# Shaping a minibinder for ricin B lectin

A lone arginine stands out among the asparagines, aspartates and tyrosines at one site on ricin B lectin from leotiomyceta. This patch, formed mostly by loops, is the target of an 83-residue helical minibinder. All structures and binding effects here are computed, not measured, and may be mistaken.

Target sequence: MRSTTTAVVAATLAGFASACSTPGNFIVTFYGYPDNDPPSPATSYNCGGRNNRAGGKGTYDDPVTIATAPGELNQCEIVYLPFLTKYGRVEDYCAQCDTDFKNGQPHIDIWTGSSTQNGGQNQINCENRLTPGGRYSIVRNPPKNYGVNPAPLFSPPNTCNTGNVYPNNPAHC

Starting binder: MKELIEFLREQLKEFEKNQGLESIKFMPKLARYLKKLGKKGLEEFDPVLEMDPEKNTNEVKHKLFKHFVTFLDMLEEEEAAAQ

Predicted starting complex, target first:
Amino acid sequence: MRSTTTAVVAATLAGFASACSTPGNFIVTFYGYPDNDPPSPATSYNCGGRNNRAGGKGTYDDPVTIATAPGELNQCEIVYLPFLTKYGRVEDYCAQCDTDFKNGQPHIDIWTGSSTQNGGQNQINCENRLTPGGRYSIVRNPPKNYGVNPAPLFSPPNTCNTGNVYPNNPAHC
Amino acid sequence: MKELIEFLREQLKEFEKNQGLESIKFMPKLARYLKKLGKKGLEEFDPVLEMDPEKNTNEVKHKLFKHFVTFLDMLEEEEAAAQ
């Protein structure tokens, strides 16, 4: 083994901070209390600070809960969602996302706002109205200083902020 | 009620630690506690108890875990309201 090979391996390991990237082709959907399974604010992963409950304003320090397939993104990973101008954290499992991932289709499911209250059918209707057509990119390992709209996408009893989805916002590092 | 809450908290820790179906081995003990609680316990867990854990292992695991979280929240709210 050459000393340069050992130094290259060590330098590679020392550079383990993952670079920013913009993977695409994601189906984006929304969920909340009334269509969680069971209906509740419960989440599968405890990333600290939420005690297995969904939430978040979408700042880097308080990211919105996202759910996906195991292996699609890392558990507790923070990403930036350009189409929402929000940071998200992988805090939950999504069964449909898992099926889609196994079929080669990226998919994330995004908790609507920070509310843990049951918004009922109004919330489900809002989730459908929020859902953009097409495929989207996200930002992995994002800078912490991207712009954030912290306004909730849904607020009980029936506030649906469809104007806060920006389907034409590009992903970039 | 206090003893049941502590039992459920311990089961949640075991699920997080084991990340899976090994925690289902506690189902007979859980069933005895749910019987003592009556209708409330059965209604919460019946959907999970009917699932086949050998099928859709990820879905069964995560659904069971979320039912524990949800049921614990319900019990803690009832305990607080009773005081």

The binder docks mainly through helix 4, which runs from the target's Tyr93 and Asp98, past Ser44, to that arginine, Arg53. Each variant is built from and compared with the working design, the best one so far.

## Variant 1: K63F and H67Y

On helix 4, the binder's Lys63 forms a salt bridge with the target's Asp37, while His67 rests on the target's Pro38. With both replaced, the score is about level, and the working design stands.

Phe63 still lies against Asp37, and Tyr67 against Pro38. The salt bridge appears dispensable, at least with these rings in place.

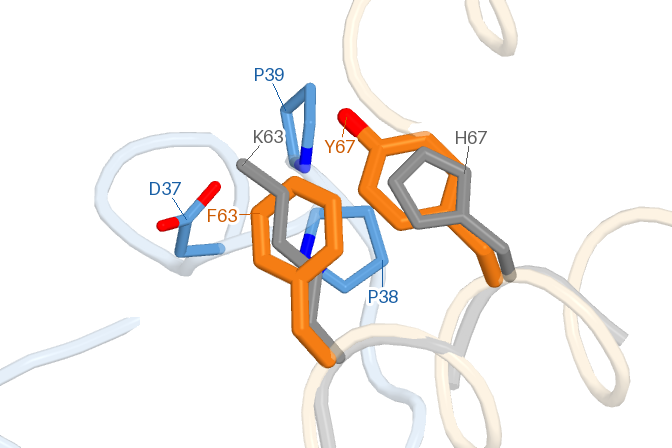
K63F and H67Y near the target's Asp37, Pro38 and Pro39, with old side chains gray, new ones orange and target residues blue. These views use one predicted model apiece and draw its polar contacts as dashes; the description keeps to bonds found in a majority of the models.

## Variant 2: E44D

Glu44, on binder helix 3, only grazes the target's Pro38. Shortening it leaves predicted binding essentially unchanged, and the substitution is not kept.

Asp44 makes no lasting contact with the target, so there was probably little to lose.

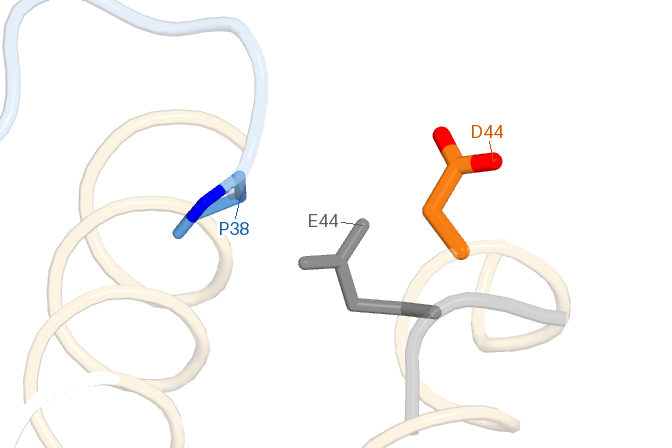
E44D beside the target's Pro38.

## Variant 3: F65I and V69L

Midway along helix 4, Phe65 lies against the target's Ser44 and Asn52, and Val69 against its Ala42 and Asn52. The variant is far inferior by the score and is dropped.

No reliable pose emerges. Both substitutions reshape the surface facing Asn52 and may spoil the fit, but their effects cannot be separated.

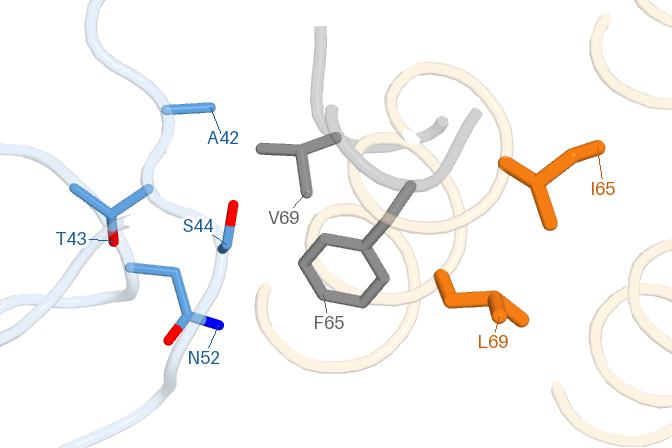
F65I and V69L with the target's Ala42, Thr43, Ser44 and Asn52.

## Variant 4: K63E and F65L

The binder's Lys63 pairs with the target's Asp37, and Phe65 covers the target's Ser44 and Asn52. Replacing them is predicted to diminish binding sharply, so both stay.

Again the pose is uncertain. Glutamate could repel Asp37, where the neutral phenylalanine tried earlier would not, though Leu65 may equally be responsible.

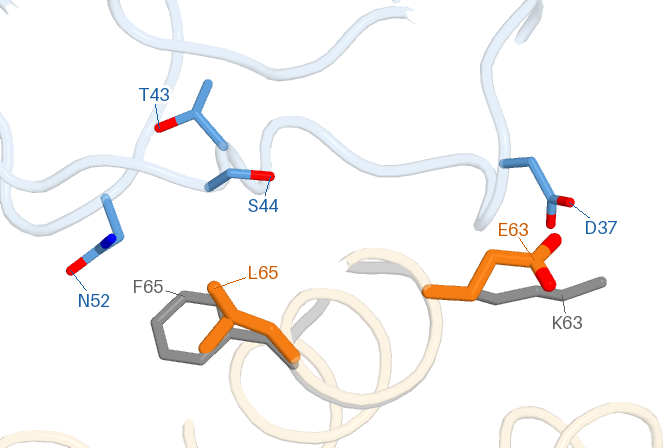
K63E and F65L with the target's Asp37, Thr43, Ser44 and Asn52.

## Variant 5: K66L

Lys66 of helix 4 reaches across the target's Ala42 and Thr43, hydrogen bonding to Asn36 and forming a salt bridge with Asp92. Leucine proves inferior by the score and is not adopted.

Leu66 touches the target's Pro38, Ala42 and Thr43 but has no amine for the polar partners. The binder's His62 also loses some packing, and Thr70 its hydrogen bond to the target's Ser40. New hydrogen bonds from helix 1 apparently cannot compensate.

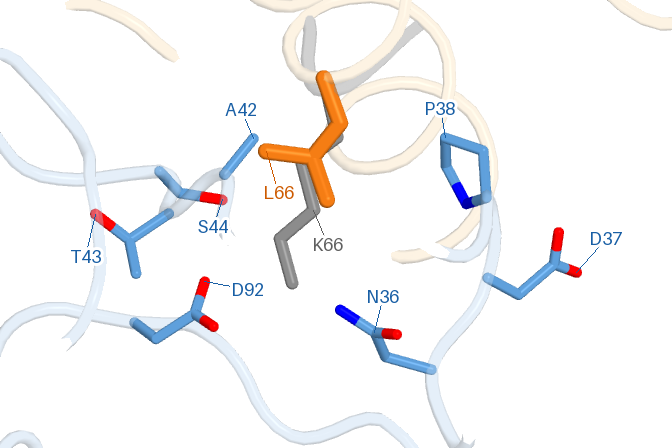
K66L among the target's Asn36, Asp37, Pro38, Ala42, Thr43, Ser44 and Asp92.

## Variant 6: E59I

Early in helix 4, Glu59 touches the target's Ala95 and sits near the like charge of its Asp37. Isoleucine makes no appreciable difference to the score, so glutamate remains.

Ile59 leans on the target's Tyr93 instead. Removing the acid brings no evident gain, which suggests that any repulsion is mild.

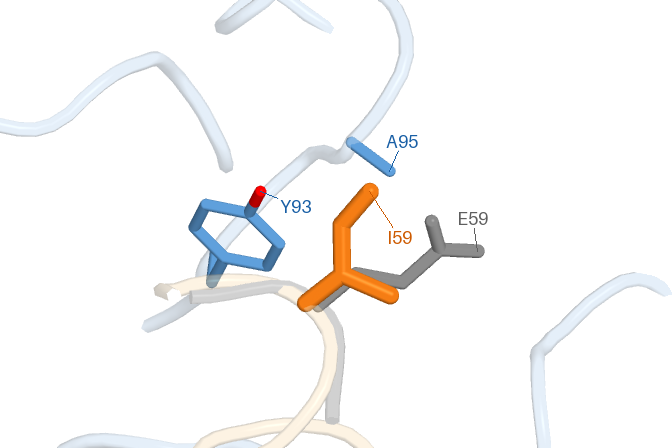
E59I beside the target's Tyr93 and Ala95.

## Variant 7: E44I and E59V

The binder's Glu44 brushes the target's Pro38, and Glu59 meets the target's Ala95. With both made hydrophobic, predicted binding holds roughly steady, and neither substitution is retained.

Ile44 finds no steady partner, while Val59 settles on the target's Tyr93 much as isoleucine does. Neither acid seems essential.

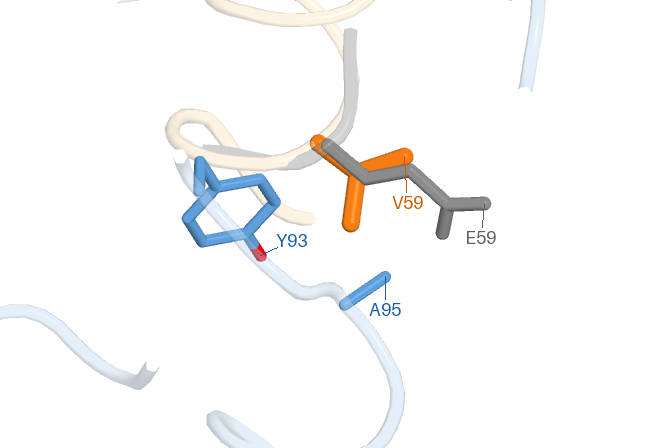
E59V beside the target's Tyr93 and Ala95.

## Variant 8: D73E

Late in helix 4, Asp73 forms a salt bridge with the target's Arg53. Lengthening it by one methylene is predicted to diminish binding greatly, and aspartate stays.

The variant cannot be docked with confidence. Since the charge is preserved, geometry is the likely explanation: the longer, more flexible acid may meet Arg53 poorly.

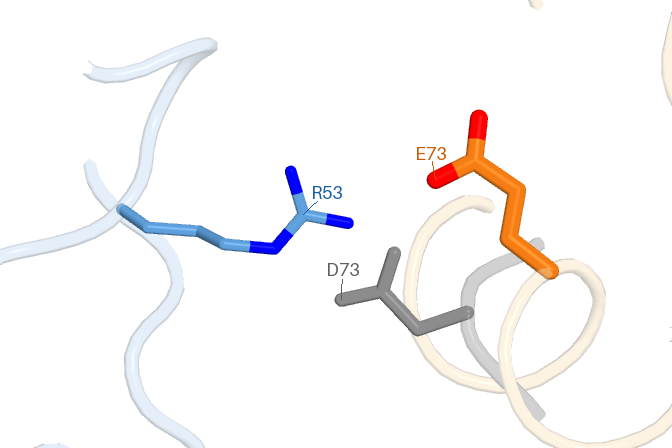
D73E near the target's Arg53, with the variant overlaid on the earlier design's pose.

## Variant 9: F65V

The ring of the binder's Phe65 spans the target's Ser44 and Asn52. Valine is superior by the score, and this variant becomes the working design.

Val65 touches only Ser44. The binder's Glu59 now packs against the target's Tyr93, and Lys66 against its Asp92, although hydrogen bonds from Asn58 to the target's Asp98 and from His62 to Ser44 disappear. A compact side chain may let the helix seat better. The larger isoleucine and leucine were tried only alongside other substitutions, so they cannot confirm this.

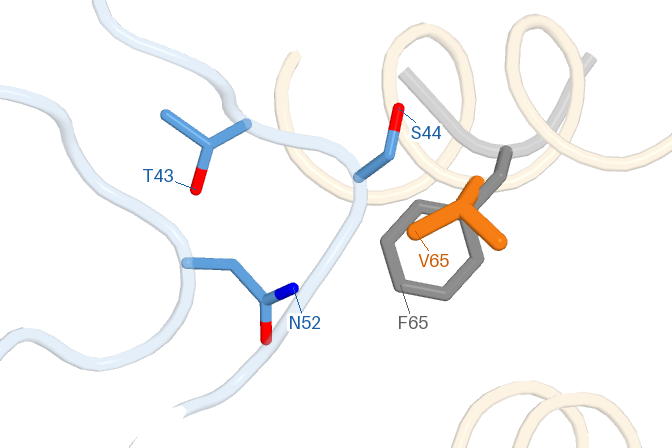
F65V with the target's Thr43, Ser44 and Asn52.

## Variant 10: E59N

In the working design, Glu59 rests on the target's Tyr93. Asparagine is predicted to diminish binding and is set aside.

Asn59 only skims the target's Tyr93 and Ala95, and the binder's Lys63 and Lys66 lose their packing against the target's Asp37 and Asp92. Glutamate, isoleucine and valine can all offer Tyr93 some aliphatic surface, which a short, polar amide may supply less well.

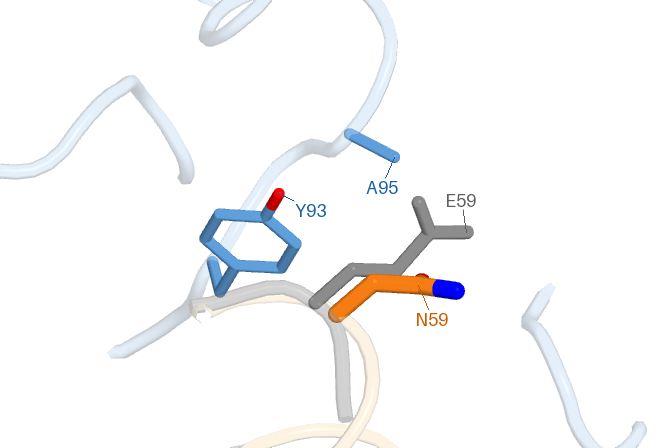
E59N beside the target's Tyr93 and Ala95.

## Variant 11: K39Y and K61Y

Neither Lys39, in a binder loop, nor Lys61, on helix 4, holds a steady contact with the target. The pair of tyrosines is predicted to boost binding, and both enter the working design.

Neither tyrosine engages the target. Elsewhere, the binder's Glu16 gains hydrogen bonds to the target's Gln75 and Asn46 backbone, and Asn58 regains its bond to the target's Asp98. The effect is presumably indirect and cannot be assigned to either substitution.

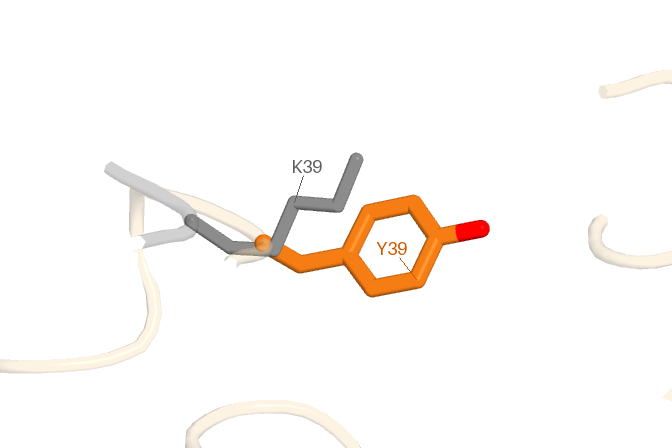
K39Y, with no target residue close enough to be drawn.

## Variant 12: F26K and E78Q

Phe26 on binder helix 2 and Glu78 on helix 4 also lack stable target contacts. By the score this variant is superior, and both substitutions are carried forward.

Lys26 and Gln78 stay clear of the target. The binder's Arg9 gains a hydrogen bond to the target's Asn52, while Asn58, Glu59 and Lys63 each lose some packing. These shifts do not readily explain the gain.

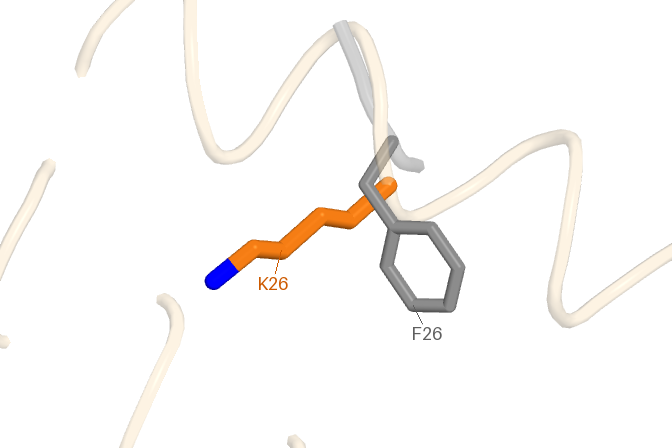
F26K, with no target residue near enough to appear.

## Variant 13: E16R and K66A

Glu16 on helix 1 hydrogen bonds to the target's Gln75 and Asn46 backbone, and Lys66 links to the target's Asn36 and Asp92. The result is far inferior by the score, leaving the working design as it is.

Arg16 bonds to the target's Asn52 instead, and Ala66 reaches only Pro38. The binder's Arg9 and Gln19 lose their bonds to the target's Asn52 and Gln75. Losing the lysine's amine probably matters, as with leucine, but Arg16 may share the cost.

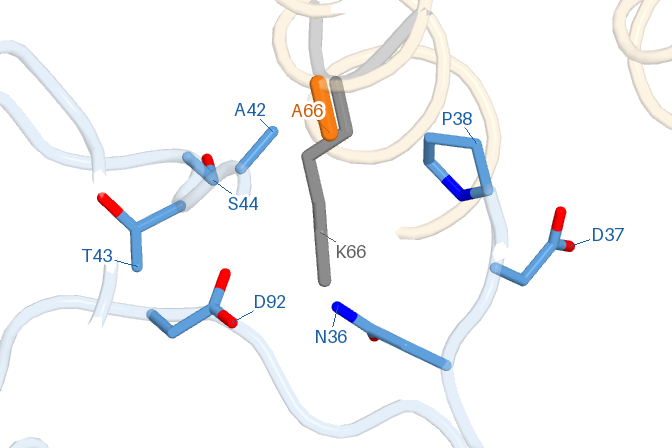
K66A among the target's Asn36, Asp37, Pro38, Ala42, Thr43, Ser44 and Asp92.

## Variant 14: L12Q and E16R

On helix 1, Leu12 grazes the target's Asn52, and Glu16 bonds to its Asn46 and Gln75. Predicted binding is strongly diminished, and the pair is discarded.

Gln12 has no steady target contact, Arg16 merely brushes the target's Ser44 and Asn52, and Arg9 loses its hydrogen bond. Arginine cannot accept hydrogen bonds as glutamate does, which may hurt both variants carrying it, though it is never tested alone.

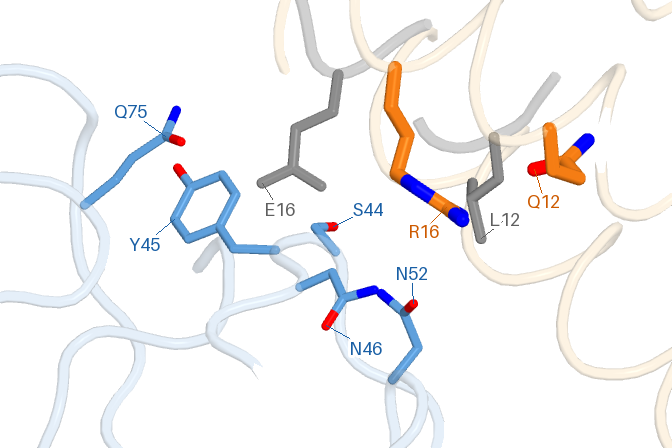
L12Q and E16R with the target's Ser44, Tyr45, Asn46, Asn52 and Gln75.

## Variant 15: R9E and H62F

Arg9 on helix 1 bonds to the target's Asn52. His62 on helix 4 nestles against the target's Ser44, Tyr45 and Tyr93, again hydrogen bonded to Ser44. This variant is inferior by the score, by a wide margin, and is not kept.

Phe62 preserves the packing, with a backbone hydrogen bond to Ser44, while Glu9 hardly reaches the target's Asn51. The binder's Glu16 swaps its partners for Asn52, and Gln19 lets go of the target's Gln75. Disruption of this polar network is a plausible cause, and either substitution could contribute.

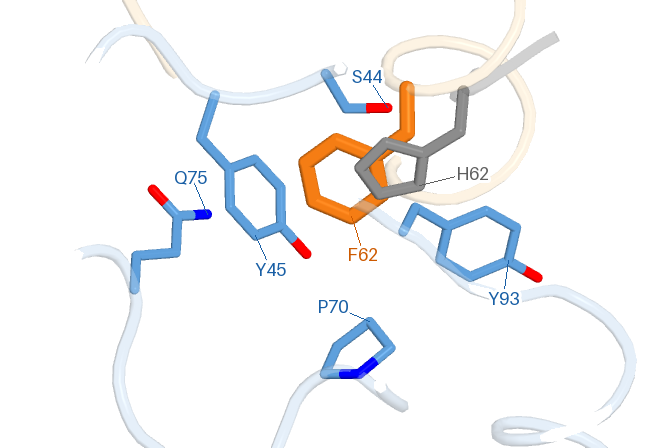
H62F with the target's Ser44, Tyr45, Pro70, Gln75 and Tyr93.

## The final design

The best design is variant 12, which carries F26K, K39Y, K61Y, F65V and E78Q. It is far superior to the start by the score, and its interface is predicted with confidence.

Final binder: MKELIEFLREQLKEFEKNQGLESIKKMPKLARYLKKLGYKGLEEFDPVLEMDPEKNTNEVYHKLVKHFVTFLDMLEEQEAAAQ

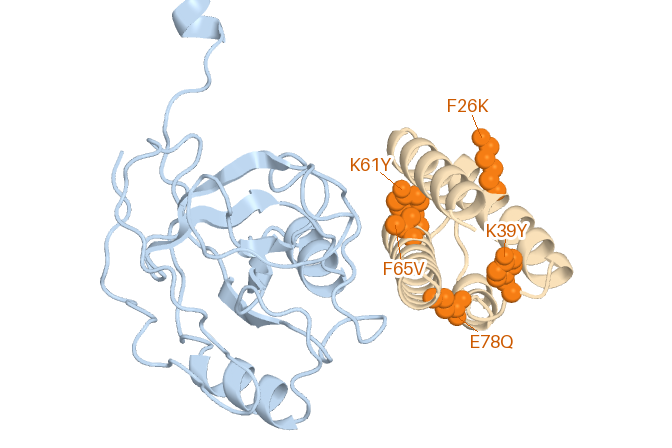
The final complex, with the target pale blue, the binder pale orange and side chains that differ from the start as orange spheres.

## What this target wants

The predictions favor a helix with well-placed polar side chains. The clearest preferences are lysine at binder position 66, serving the target's Asn36 and Asp92, and aspartate at 73, facing the target's Arg53, which Glu76 also engages. Compact valine is favored over phenylalanine at 65.

The final model also has His62 against the target's Ser44, Tyr45 and Tyr93, Val69 against its Ala42 and Asn52, and hydrogen bonds from Asn58 and Thr70 to its Asp98 and Ser40. The binder's Arg9, Glu16 and Gln19 add polar links to the target's Asn52, Asn46 and Gln75. None of these binder residues is tested alone. Positions 44, 63 and 67 tolerate some change, 59 accepts branched hydrophobic residues, and substitutions away from the interface can improve predicted binding.

The predictions argue against leucine at 66, glutamate at 73 and asparagine at 59. With less certainty, since these come only in pairs, they also discourage charge reversals at 9, 16 and 63, alanine at 66, phenylalanine at 62, glutamine at 12 and side chains larger than valine at 69.